Biochemist: The target is an MD-2-related lipid-recognition domain-containing protein from Tenebrionidae, with the sequence MFSKDATALVALLLVIFIRPSKACNGYTLKVNRVKNCIENSVIKVENGDASLDKDCNLILKGCLNFPKGFKTAKGKYVLKKAPMPPMDGELDFCDAVSGLDDPQIVNVAKMYNMPSKCPIPPGKACGDPNKKISISKFKNQLGIAAGTIDLKLDVDHDTGKTCIDINLTLSKARARG

The starting minibinder is MSREELERDYRILKSNLDSVKELAKEIEEDLGDPDAAFIKYVIDVLTRMLEEEAERYKARLRQ

Predicted structure:
């Protein structure tokens, strides 16, 4: 059925599909949206983005700006990821952070000049393209997060309110084969 | 929402919760790595979210 020309075409297609360059275990991360959903958000995202490189490093971009800081952070989340039903709930983000007194978590926060405990003083925490978070040890588990994730956070603070809307897609650009 | 829809949603949530807990066990084997510790924080938050939602569905299925 296939001639010599069909064999060469199949080989060419295989070369094209086995030359991935910007994928971690075949997965790519696209940030579709990271935005503030109210005008004077206490936590302001500025040019938020993220990427996943071919070596399975997570690279965080943009800044979180805390113009007034805050001492309290009682929030509501809505998380959507098909086929799961929408998940909504409440978190105290200052209480959740207090469970992270692990020295390694504190060291990661320091790398990004981000405080690891409430109260959070006024300031800014920005991503650095030279500071990467390796997920290569978990690359075979990325299917758990595959799909489109929509997250909305509404947080009440002593200094005002935060509203942040995040939409991202983790997809496997899988070739036929 | 029908009972069958509730049961389906619960199965999906439970499956995801079980997967996230399995990942958490693998991470605990490597907590000396700062990147693994950061990922553990994210996983622990997700586990709490999934547990709370699954409990709400379980309670509705008992009614």
């Amino acid at each position: 059925m296939f001639s010599k020309d069909a064999t060469a075409l199949v080989a060419l297609l295989l070369v094209i599909f086995i030359r991935p360059s910007k994928a971690c275990n075949g997965y790519t991360l696209k940030v579709n949206r990271v935005k503030n959903c109210i005008e004077n958000s206490v936590i302001k995202v500025e040019n938020g983005d993220a990427s996943l490189d071919k070596d399975c490093n997570l690279i965080l971009k943009g800044c979180l700006n805390f113009p007034k800081g805050f001492k309290t952070a009682k929030g509501k989340y809505v998380l959507k990821k098909a086929p799961m039903p929408p998940m909504d709930g409440e978190l105290d983000f200052c209480d959740a952070v207090s469970g992270l007194d692990d020295p390694q978590i504190v060291n990661v926060a320091k790398m990004y000049n981000m405080p690891s405990k409430c109260p959070i003083p006024p300031g800014k925490a920005c991503g650095d393209p030279n500071k990467k978070i390796s997920i290569s040890k978990f690359k075979n588990q990325l299917g758990i997060a595959a799909g489109t994730i929509d997250l909305k956070l509404d947080v009440d603070h002593d200094t005002g309110k935060t509203c942040i809307d995040i939409n991202l897609t983790l997809s496997k650009a899988r070739a036929r084969g | 929402m029908s009972r069958e829809e509730l049961e389906r949603d619960y199965r999906i949530l439970k499956s995801n919760l079980d997967s996230v807990k399995e990942l958490a066990k693998e991470i605990e084997e490597d907590l000396g790595d700062p990147d693994a510790a950061f990922i553990k924080y994210v996983i622990d938050v997700l586990t709490r979210m999934l547990e709370e939602e699954a409990e709400r569905y379980k309670a509705r299925l008992r009614q």

Where does it sit?

Structural biologist: Its two helices cover a largely hydrophobic surface, including the target's Pro83 to Met87 stretch, helical Ile105 and Val108, and Ile133 to Phe138 loop. All structures and binding outcomes here are computed rather than measured.

Biochemist: Would a candidate with N16I, E52Y and E53Y beat the starting binder, our first incumbent?

Structural biologist: Probably not; it is predicted to fall far short. Binder Ile16 keeps target Met84, Tyr52 finds no steady partner, and Tyr53 replaces a like-charge encounter with a hydrogen bond to target Asp88. However, binder Leu13 and Arg56 lose their contacts with target Met87 and Asp88, which may outweigh that gain.

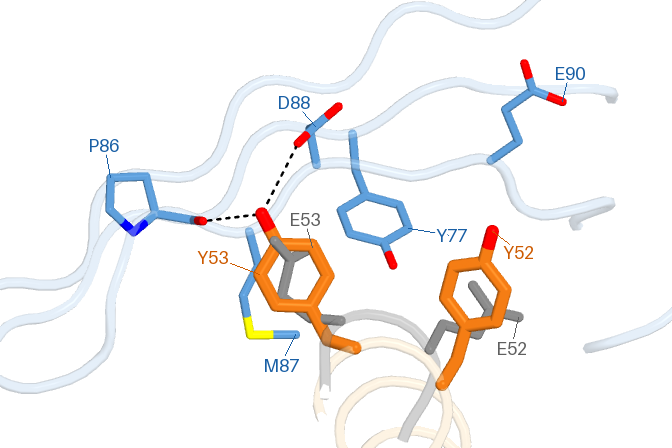
E52Y and E53Y near target Tyr77, Met87 and Asp88, with old side chains gray, new ones orange and target residues blue. Here and below, any dashes link polar atoms that lie close in one sampled model; a bond that most other predictions lack is treated as absent in the text.

Biochemist: Is D9V predicted to strengthen or weaken binding?

Structural biologist: To weaken it greatly. Aspartate and valine both rest against target Pro85 from the first helix, so the contacts don't explain it.

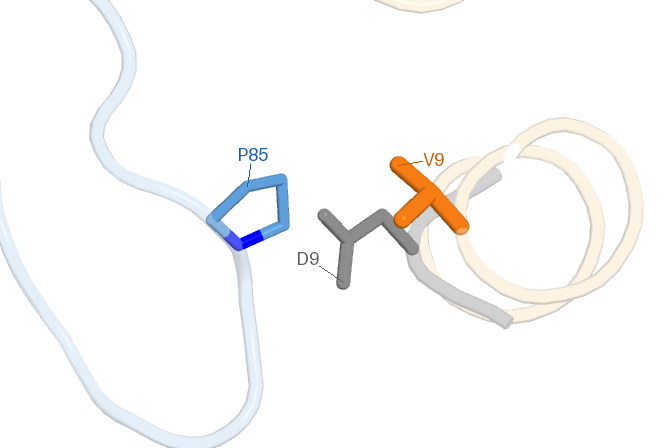
D9V beside target Pro85.

Biochemist: Against the incumbent, do L13F, I27M and D30N improve binding?

Structural biologist: No, predicted binding declines sharply, and no reliable placement emerges. Originally, binder Leu13 touches target Pro85 and Met87, Ile27 meets target Phe138, and Asp30 pairs with target Lys137. Disturbing any of these could be responsible.

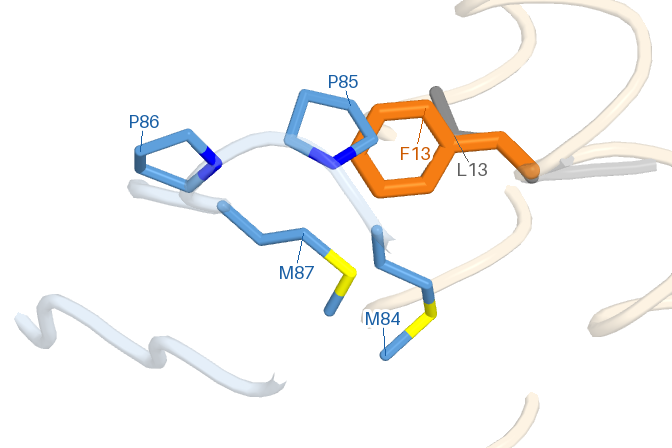
L13F overlaid on the incumbent's pose, near target Pro85 and Met87.

Biochemist: Your verdict on D33Q: tighter, looser or the same?

Structural biologist: Much looser, by prediction. Asp33, in the binder's loop, forms a salt bridge with target Lys137, while neutral glutamine has no lasting contact. The charge seems to matter, and a new contact between binder Arg48 and target Ala96 doesn't compensate.

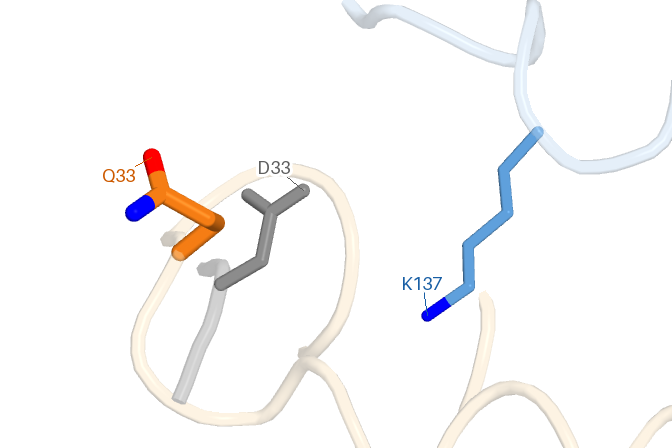
D33Q beside target Lys137.

Biochemist: Would L50I make a stronger or weaker binder?

Structural biologist: Stronger in the model, so it becomes the incumbent. Leucine on the second helix touches target Met87; isoleucine reaches target Met84 too. Its earlier branching may seat the helices better, since binder Leu13, Tyr41 and Met49 gain target Met84, Ile105 and Leu79, respectively.

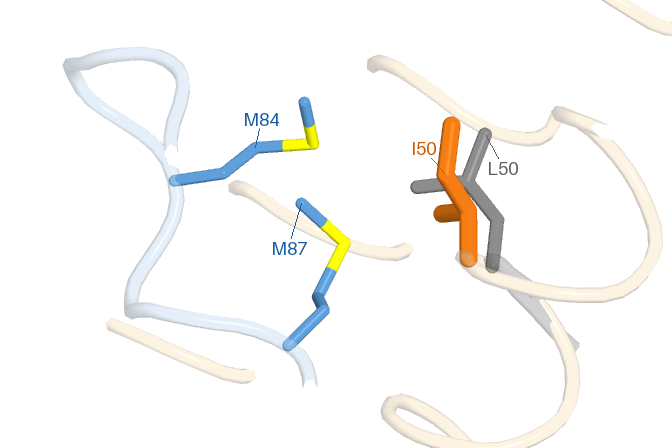
L50I with target Met84 and Met87.

Biochemist: Would adding D30L, D33E and Y41A beat that incumbent?

Structural biologist: Probably not; it is expected to fall short. Binder Glu33 keeps a salt bridge to target Lys137, but Leu30 loses its own while gaining target Phe138. Binder Ala41 surrenders most of tyrosine's packing against target Leu100 and Ile105. Either loss could matter.

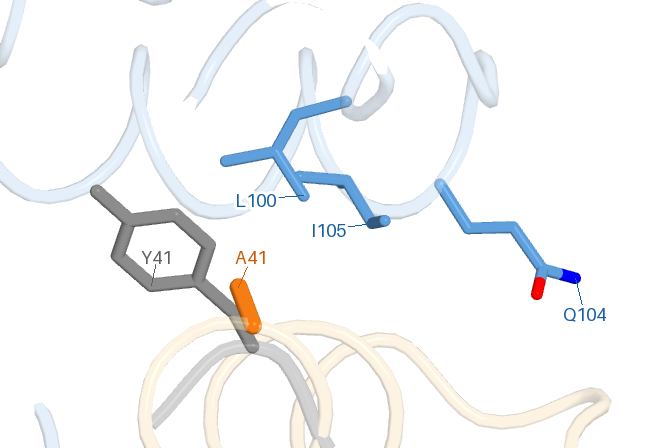
Y41A near target Leu100 and Ile105.

Biochemist: Should F38D strengthen or weaken binding?

Structural biologist: It is predicted to weaken it severely. Binder Phe38 lies against target Val108 and Ile133, and the variant cannot be placed with confidence. A short, charged side chain probably suits that greasy patch poorly.

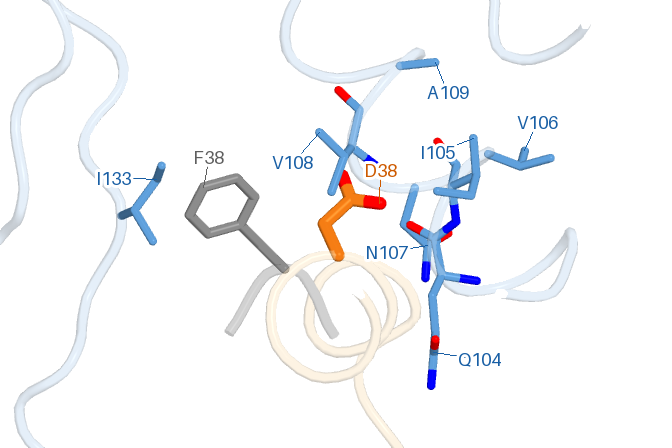
F38D overlaid on the incumbent's pose, near target Val108 and Ile133.

Biochemist: Do D9N, I12L and L17A improve on the incumbent?

Structural biologist: No, computed binding declines. Binder Asn9 keeps target Pro85, while Leu12 keeps target Pro83 but loses Met84. Binder position 17 has no steady target contact either way, though alanine might support the fold less well. The effects can't be separated.

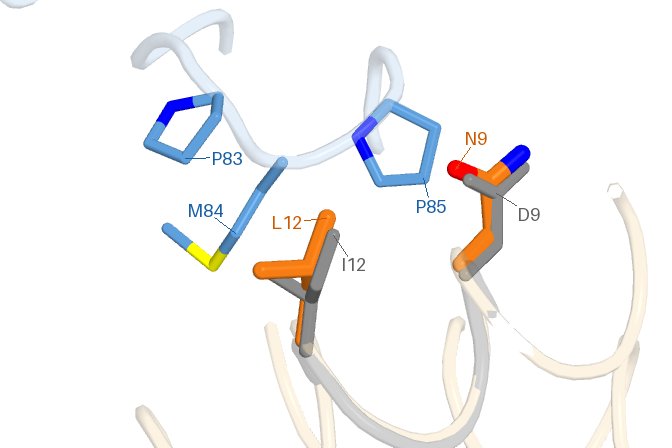
I12L and D9N along target Pro83, Met84 and Pro85.

Biochemist: And D35Y: tighter, looser or the same?

Structural biologist: Looser, as modelled. Binder Asp35 hydrogen-bonds to the backbone of target Ser134. Tyrosine gives that up and reaches target Met111, while binder Phe38 loses target Ile133, suggesting that the ring disturbs neighbouring packing.

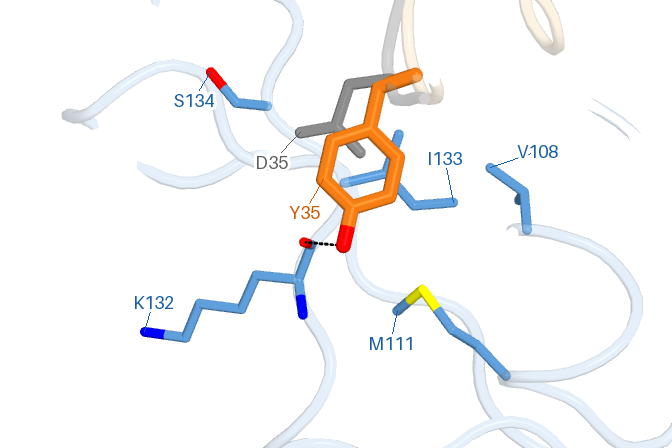
D35Y among target Met111, Ile133 and Ser134.

Biochemist: Would L13F, I27G and Y41V give a stronger or weaker binder?

Structural biologist: Far weaker, by prediction. Binder Phe13 keeps leucine's partners, but Gly27 only grazes target Phe138, and Val41 loses target Leu100. The smaller residues probably leave gaps, and glycine can also destabilize a helix.

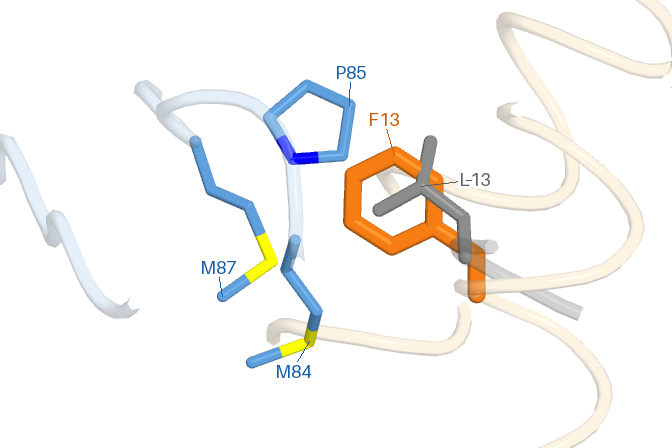
L13F against target Met84, Pro85 and Met87.

Biochemist: If A36V were built, would it beat the incumbent?

Structural biologist: Probably not; they are predicted to be even, so alanine stays. Both side chains touch target Phe138, and the extra bulk finds no new partner.

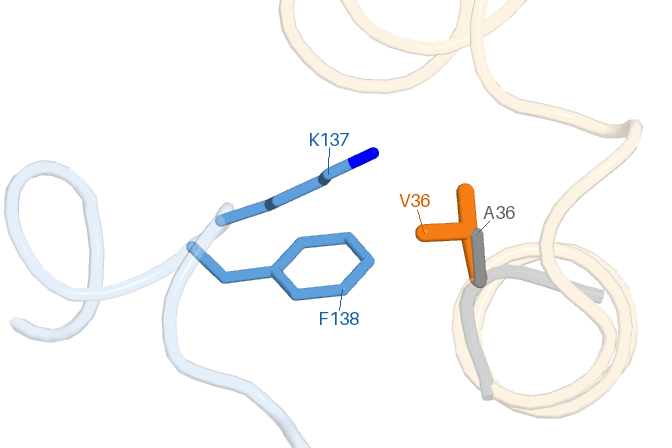
A36V near target Lys137 and Phe138.

Biochemist: Are L13Y, L23S and D30Q predicted to strengthen or weaken binding?

Structural biologist: To weaken it greatly, leaving no trustworthy pose. Binder Leu13 normally meets the target's Met84 patch, Leu23 meets target Gln141 and Ile144, and Asp30 pairs with target Lys137. Adding polarity at two packing sites and removing a charge could each hurt.

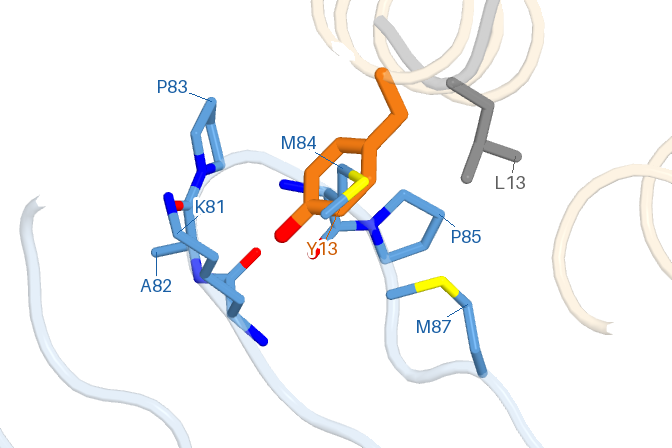
L13Y overlaid on the incumbent's pose, near target Met84, Pro85 and Met87.

Biochemist: Does binding improve with I12E, D35Y and Y41V?

Structural biologist: No, predicted binding drops steeply, and the candidate's placement is uncertain. Binder Glu12 puts charge where isoleucine met target Pro83 and Met84. That may compound D35Y, already unfavorable alone, and the removal of the ring beside target Leu100 and Ile105.

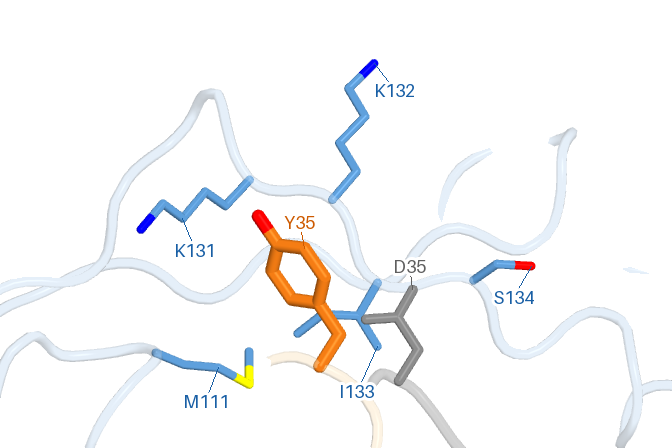
D35Y near target Met111, Ile133 and Ser134.

Biochemist: Your verdict on L13F, A37R and Y41F?

Structural biologist: Much looser in the model. Binder Arg37 adds a salt bridge to target Asp102 and a hydrogen bond to target Gln104, and binder Phe13 keeps leucine's contacts. Yet binder Phe41 loses target Ile105 and binder Tyr57 loses target Pro85, so the polar gains may not repay the lost packing.

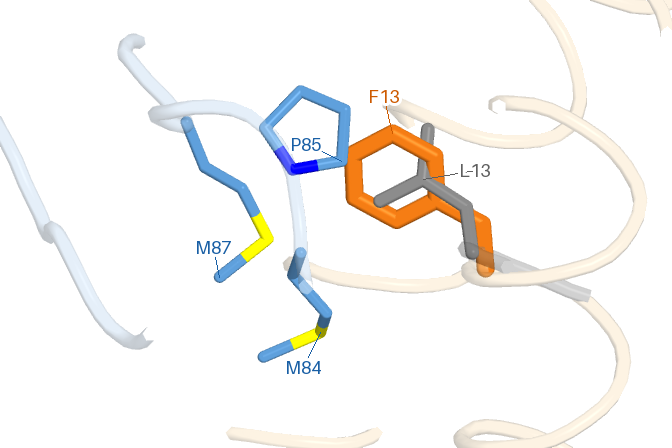
L13F beside target Met84, Pro85 and Met87.

Biochemist: With D9L, D35T and F38V, is the binder stronger or weaker?

Structural biologist: It is expected to be far weaker. Binder Leu9 still meets target Pro85, but Thr35 lacks the hydrogen bond to target Ser134. Binder Val38 seems too short to reach target Val108 and Ile133.

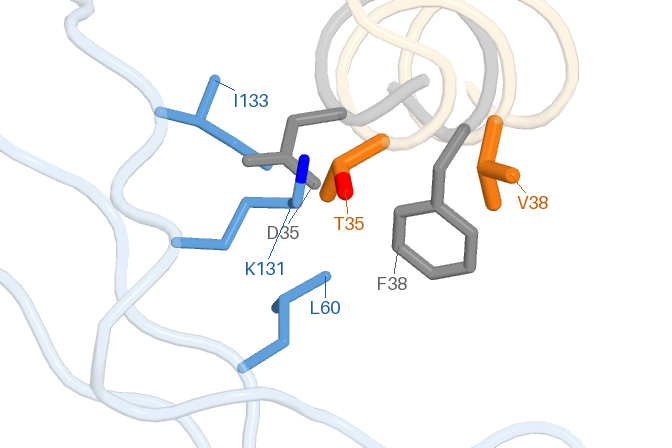
D35T and F38V near target Leu60, Lys131 and Ile133, with the incumbent overlaid on the new pose.

Biochemist: Would a candidate with I12L, E26I and L46F beat the incumbent?

Structural biologist: Most likely, yes; predicted binding improves, and all three carry forward. Binder Leu12 keeps target Pro83 and Met84. Binder Ile26 trades a hydrogen bond to target Gln141 for packing against it and target Phe138. Binder Phe46 settles onto target Leu79, which leucine only brushed. Fuller hydrophobic coverage plausibly helps, though no substitution can be credited alone.

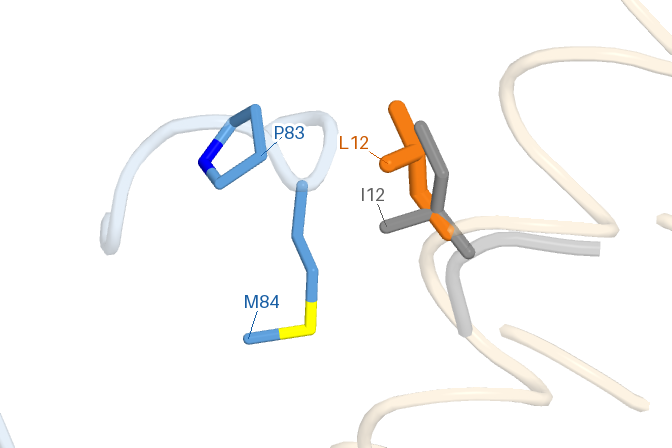
I12L against target Pro83 and Met84.

Biochemist: Does E53T strengthen or weaken binding?

Structural biologist: Neither; predicted binding stays about the same, and glutamate remains. Threonine keeps target Met87 and removes a like charge near target Asp88. Binder Met49 gains target Leu151 while binder Ile50 loses target Met84, so the changes may cancel.

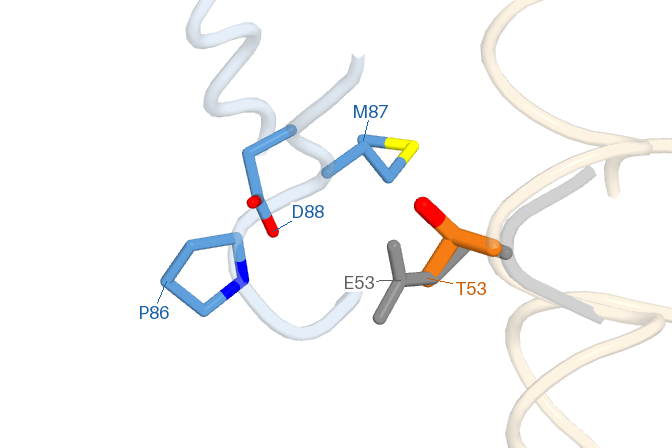
E53T beside target Met87 and Asp88.

Biochemist: Which design is best overall?

Structural biologist: The one carrying I12L, E26I, L46F and L50I, with a confidently modelled interface and far better predicted binding than the start: MSREELERDYRLLKSNLDSVKELAKIIEEDLGDPDAAFIKYVIDVFTRMIEEEAERYKARLRQ

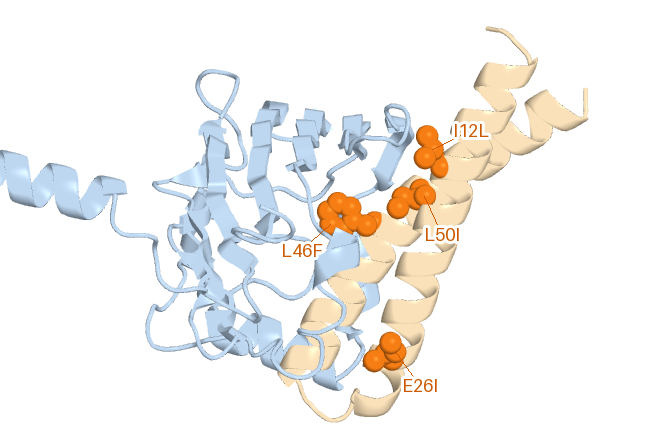
The final complex, with the target pale blue, the binder pale orange, and I12L, E26I, L46F and L50I as orange spheres.

Biochemist: What does this target want from a binder?

Structural biologist: The predictions favor well-fitted hydrophobic side chains along both helices. Binder Leu12, Leu13 and Ile50 cover the target's Pro83 to Met87 stretch, and binder Ile26 and Ile27 meet target Phe138. The binder's aromatic Phe38, Tyr41 and Phe46 reach target Val108, Ile105 and Leu79, respectively.

They also favor keeping several binder acids: Asp35 for the backbone of target Ser134, Asp9 for unclear reasons, and Asp30 and Asp33 for target Lys137, although only Asp30 retains that bridge in the final model. They argue against a small or charged residue at binder position 38 and a bulky ring at 35. Candidates that enlarge position 13 or shrink 41 also fare poorly, though always alongside other substitutions.